Side-chain replacements in a minibinder against a RES domain-containing protein

The surface this binder covered, on a RES domain-containing protein from the Terrabacteria group, included a strand bearing a phenylalanine, a neighbouring helix with polar and charged side chains, a histidine-bearing loop and the long C-terminal tail. All structures and binding outcomes described here were computed, not measured.

Target sequence: MSPSRTTVAQQGPRDGVDLADFPSEESRGTTFYRAKRHDRGAWWFASTEPDADGIDGGRFDLAVPRGTCYWADSVEVAVRERLAHHVLTTNTVFASRAREMVVVSARASRGRRFADVTHPAAVRSGVGAELQTMTDYRVPQAWARAFDAVGFAGVRYSTRFTSDAAANAWAVFGDAGVPKRPRPERVHRDGVTACREAGIRVVEDGSTTGPEHFTFVTPPD

Starting binder, 86 residues: GFRMSAAYVDNSLLLYFVAPDKETAKKLKKILKNELKKDFGYDIGAEIPKIDGKAHLYVAITNVKDRKEAKSIVKEAIEIAEKLLS

1. L15E/I51V/D52S was predicted to hold the target more weakly than the starting design did. Binder I51 had rested against target E100, D52 had placed a like charge near that glutamate, and L15 had only grazed target F94. The variant could not be placed reliably, so its contacts offered no explanation, and it was dropped.

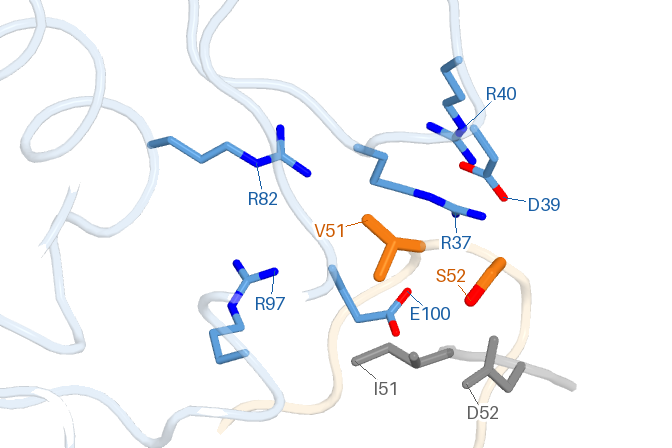
I51V/D52S laid onto the earlier pose near target R37, R97 and E100, with old side chains gray, new ones orange and target residues blue. The close-ups each come from a single predicted structure, whose polar contacts are dashed; some don't hold up in repeat predictions, and the text doesn't count them.

2. Under R3K, predicted binding was worse. The arginine on the binder's first strand had formed a salt bridge with target D205, whereas the lysine merely brushed target S207 and T208 in a shifted pose. Positive charge alone was apparently not enough, perhaps because arginine reaches farther and offers more hydrogen bond donors. R3 stayed.

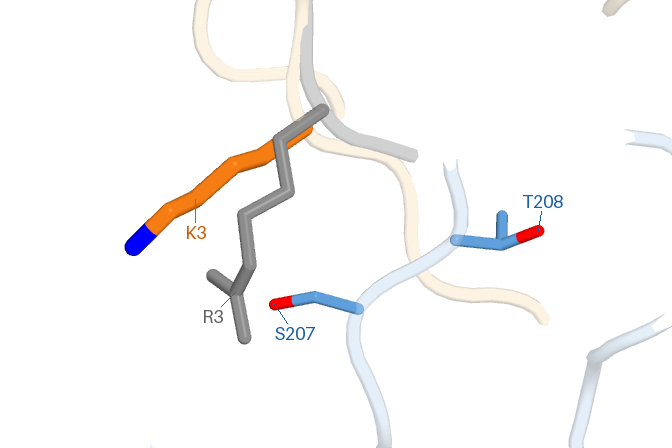
R3K near target S207 and T208, with the old binder laid onto the new pose.

3. The M4Q/E47Y/A70S variant showed far poorer modelled binding and was discarded. Binder E47, on the third strand, had lain against target H86 and paired with target R97, while M4 and A70 had hardly touched the target's tail. No dependable pose emerged, and the loss could not be assigned to any one replacement.

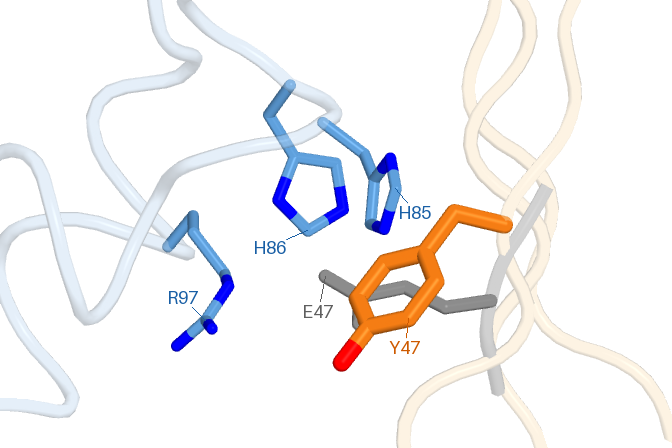
E47Y with target H85, H86 and R97.

4. Against the starting design, A7V was predicted to give a better binder, and it was kept. The alanine on the first strand had touched target F94, and valine reached target V203 as well, probably filling that hydrophobic space more fully. Elsewhere, binder Y58 gained a hydrogen bond to the backbone of target R97, while binder L14 lost contact with target T90.

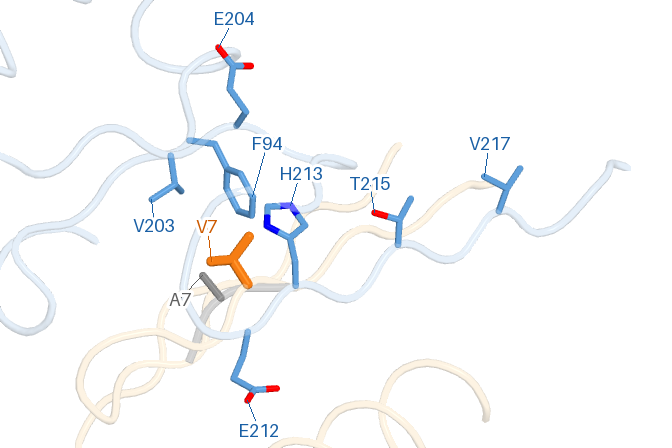
A7V with target F94, V203 and nearby tail residues.

5. With F2I, the target was expected to be held about as tightly as by the best design so far. This binder loop position went from having no stable contact to hydrogen bonding with target T218 through its backbone. The new bonds brought no evident benefit, and F2 stayed.

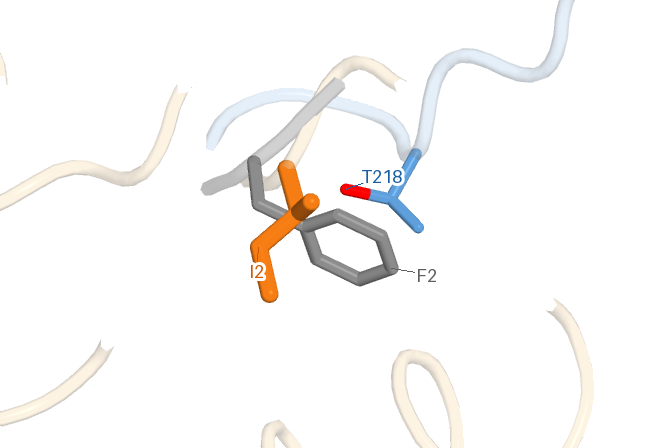
F2I with target T218.

6. Under D10N, computed binding was better, and the replacement was carried forward. The aspartate, in a binder loop, had formed a salt bridge with target R201, while the asparagine only skimmed target T89 and T90. Around it, binder V9 and L14 settled on target T90, and binder S12 traded contact with that threonine for a hydrogen bond to target T89. Binder V7 and V9 left target V203 and R201, respectively. Removing the charge may have let this segment fit better against the target's threonines.

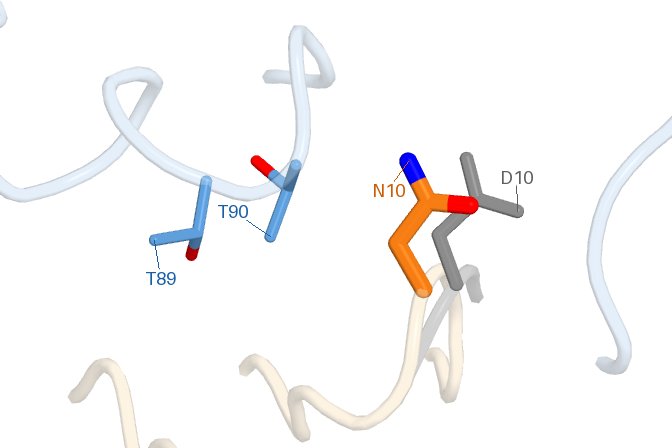
D10N near target T89 and T90, with the old binder laid onto the new pose.

7. The A6V/Y8W/L15N variant showed far poorer predicted binding and was set aside. The tryptophan reached target F216, but binder position 6 lost its close fit to target F214, and binder Y58 came away from target E100. Position 15 still only grazed target F94. Crowding on the first strand or a polar residue unsettling the binder's core could have been responsible, but neither was tested alone.

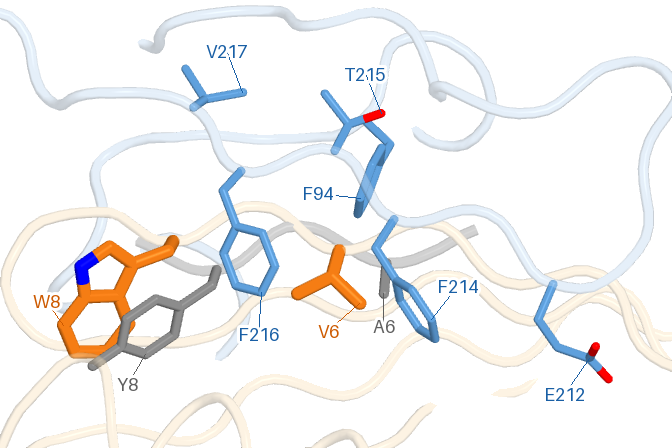
A6V/Y8W with target F94, F214, T215 and F216.

8. Against the best design so far, A46K/H56R/Y58K was predicted to make a far poorer binder, and it was rejected. On the binder's fourth strand, Y58 had touched target H86, F94, R97 and E100 and hydrogen bonded to target S96, E100 and the R97 backbone. Binder H56 had also bonded to target E100, while A46 had no lasting contact. Losing the tyrosine's ring and hydroxyl was a plausible cause, though three simultaneous replacements and an unreliable pose left that uncertain.

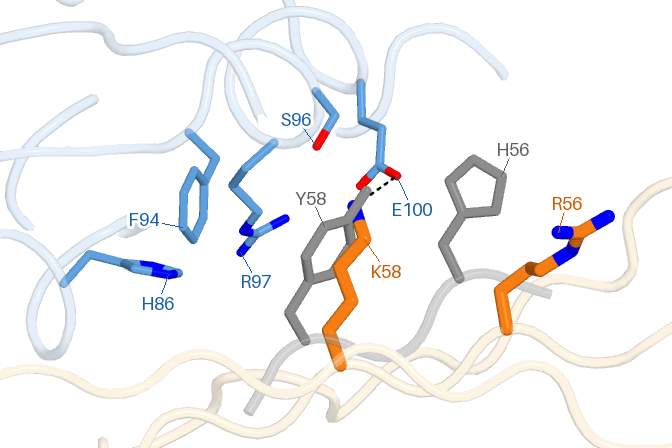
H56R/Y58K with target H86, F94, S96, R97 and E100.

9. With G45K/E47I/A60I, the target was predicted to be held more tightly, and all three were kept. On the binder's third strand, K45 reached target H85, where glycine had made no steady contact, and I47 lay against target H86 instead of pairing with target R97. On the fourth strand, I60 maintained alanine's contact with target H86. Binder R3 also gained contact with target S207. Together, the replacements may have covered the two histidines better, and the salt bridge was dispensable in this combination.

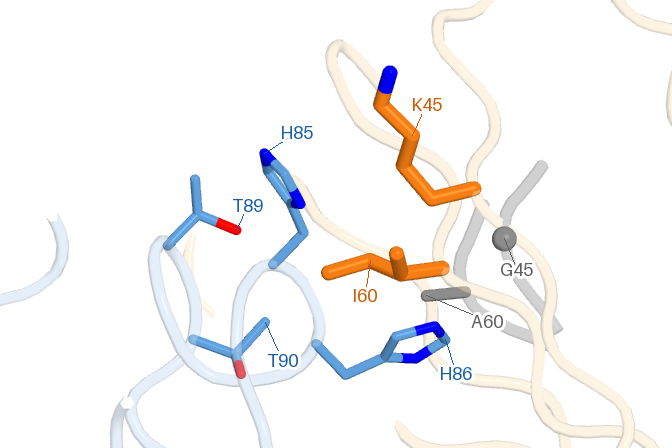
G45K/A60I with target H85, H86, T89 and T90.

10. Under M4I/Y16N/P49I, modelled binding was better, and this became the best design so far. On the binder's second strand, Y16 had leaned on target F94, S96 and D205. Asparagine kept the first contact and hydrogen bonded to the other two, which suits a hydroxyl and a carboxylate. Binder I49 pressed against target R97, which proline had only grazed, while position 4 remained peripheral. The gains apparently outweighed losing the contacts of binder R3, Y58 and R67 with target S207, E100 and F216, respectively, although no single replacement could be credited.

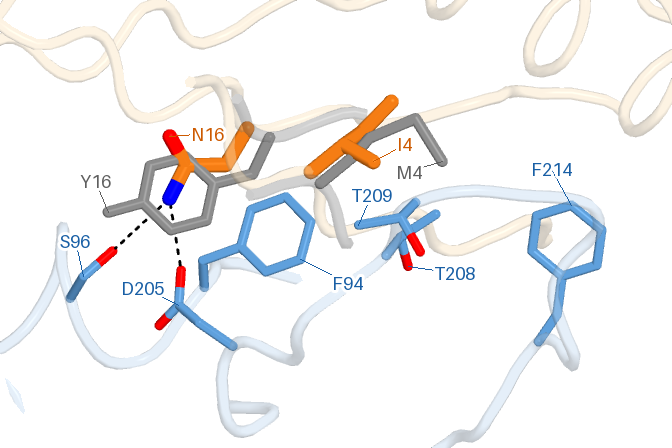
M4I/Y16N with target F94, S96, D205 and T208.

11. The I31L/D39N/V59I variant showed essentially unchanged predicted binding and was not kept. Positions 31 and 39, in the binder's first helix, had no stable target contact before or after, and either side chain at position 59 only brushed target H86.

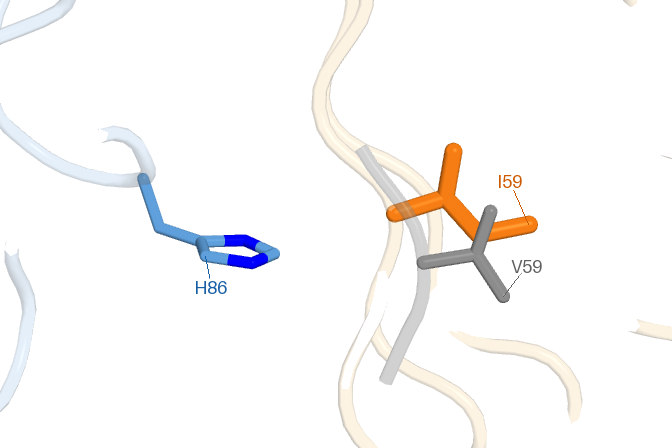
V59I with target H86.

12. Against the best design so far, N10Q/L15I/N16L was predicted to give a poorer binder, and it was dropped. Binder N10 had by then formed a hydrogen bond to the backbone of target T89, but the longer glutamine found no steady partner. Binder L16 still touched target F94 and D205 but could not reproduce asparagine's hydrogen bonds. Position 15 remained marginal, so the lost polar contacts seemed the likeliest explanation.

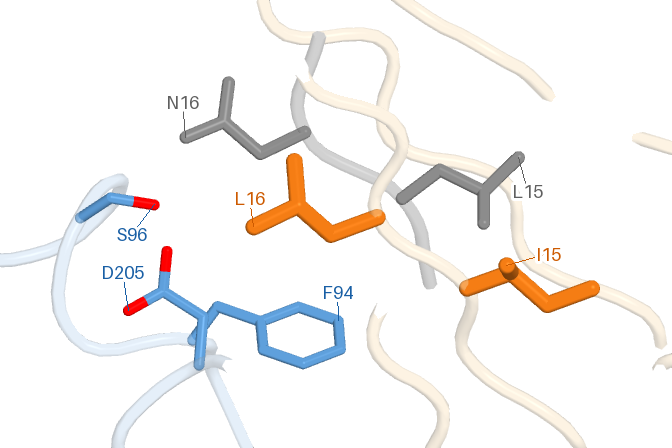
L15I/N16L with target F94, S96 and D205.

13. With V59I alone, the target was expected to be held about equally tightly. The extra carbon left this fourth-strand residue still scarcely touching target H86, consistent with design 11, and valine stayed.

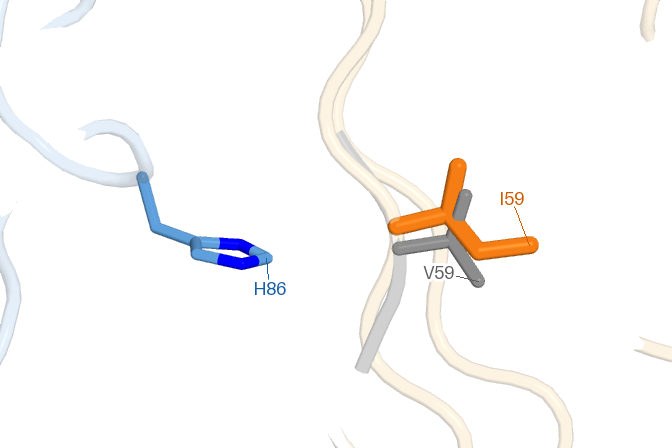
V59I beside target H86.

14. Under Y42L, computed binding was essentially unaffected. Neither side chain in this binder loop made lasting contact with the target, and tyrosine was retained.

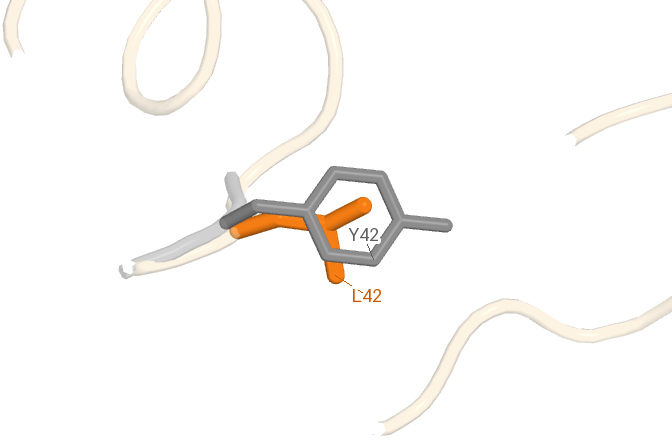
Y42L, with the old binder laid onto the new pose and no target residue close enough to draw.

15. The I4M variant showed about the same predicted binding and was not adopted. Restoring the binder's original methionine removed only a glancing contact with target T208. This suggested that the gain in design 10 had come mainly from Y16N, P49I or both.

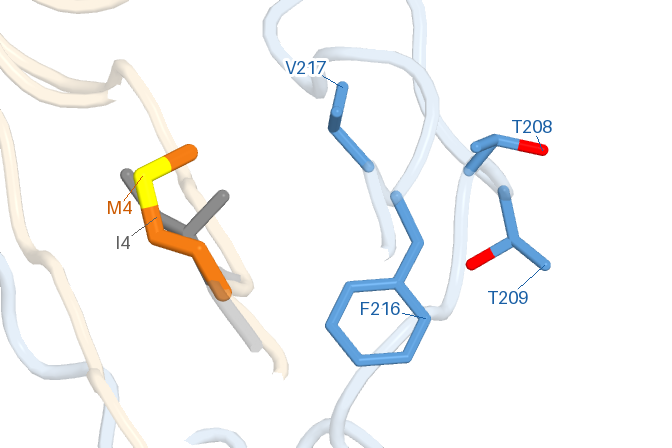
I4M with target T208, T209, F216 and V217.

The best design overall was design 10, carrying M4I/A7V/D10N/Y16N/G45K/E47I/P49I/A60I. It was predicted to bind far better than the start, with a confidently modelled interface.

Its sequence: GFRISAVYVNNSLLLNFVAPDKETAKKLKKILKNELKKDFGYDIKAIIIKIDGKAHLYVIITNVKDRKEAKSIVKEAIEIAEKLLS

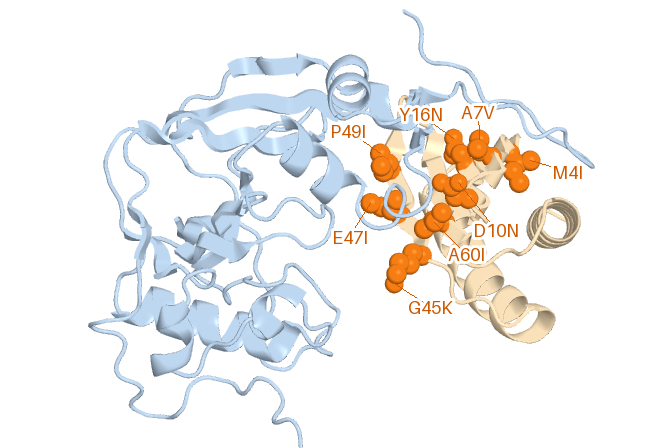
The whole final complex, with the target pale blue, the binder pale orange and side chains that differ from the start as orange spheres.

The predictions favored hydrophobic cover for target F94, supplied by binder V7, L14 and Y58, with valine outperforming alanine at position 7. Binder Y58 also hydrogen bonded to target S96 and the R97 backbone, suggesting a need for both ring and hydroxyl. Side chains with sizeable aliphatic parts met the neighbouring surface: binder K45 and I60 at target H85 and H86, I49 at target R97, and I51 at target E100. Binder A6, Y8, L13, R67 and V74 gathered around target F214.

At the polar sites, the predictions favored short, neutral amides, with binder N10 beside target T89 and binder N16 bridging target S96 and D205. They disfavored lysine at binder position 3 and aspartate at 10. They also went against combinations that removed Y58, enlarged positions 6 and 8, made position 15 polar, put tyrosine at 47 or replaced both asparagines, although those effects were never separated from the accompanying replacements.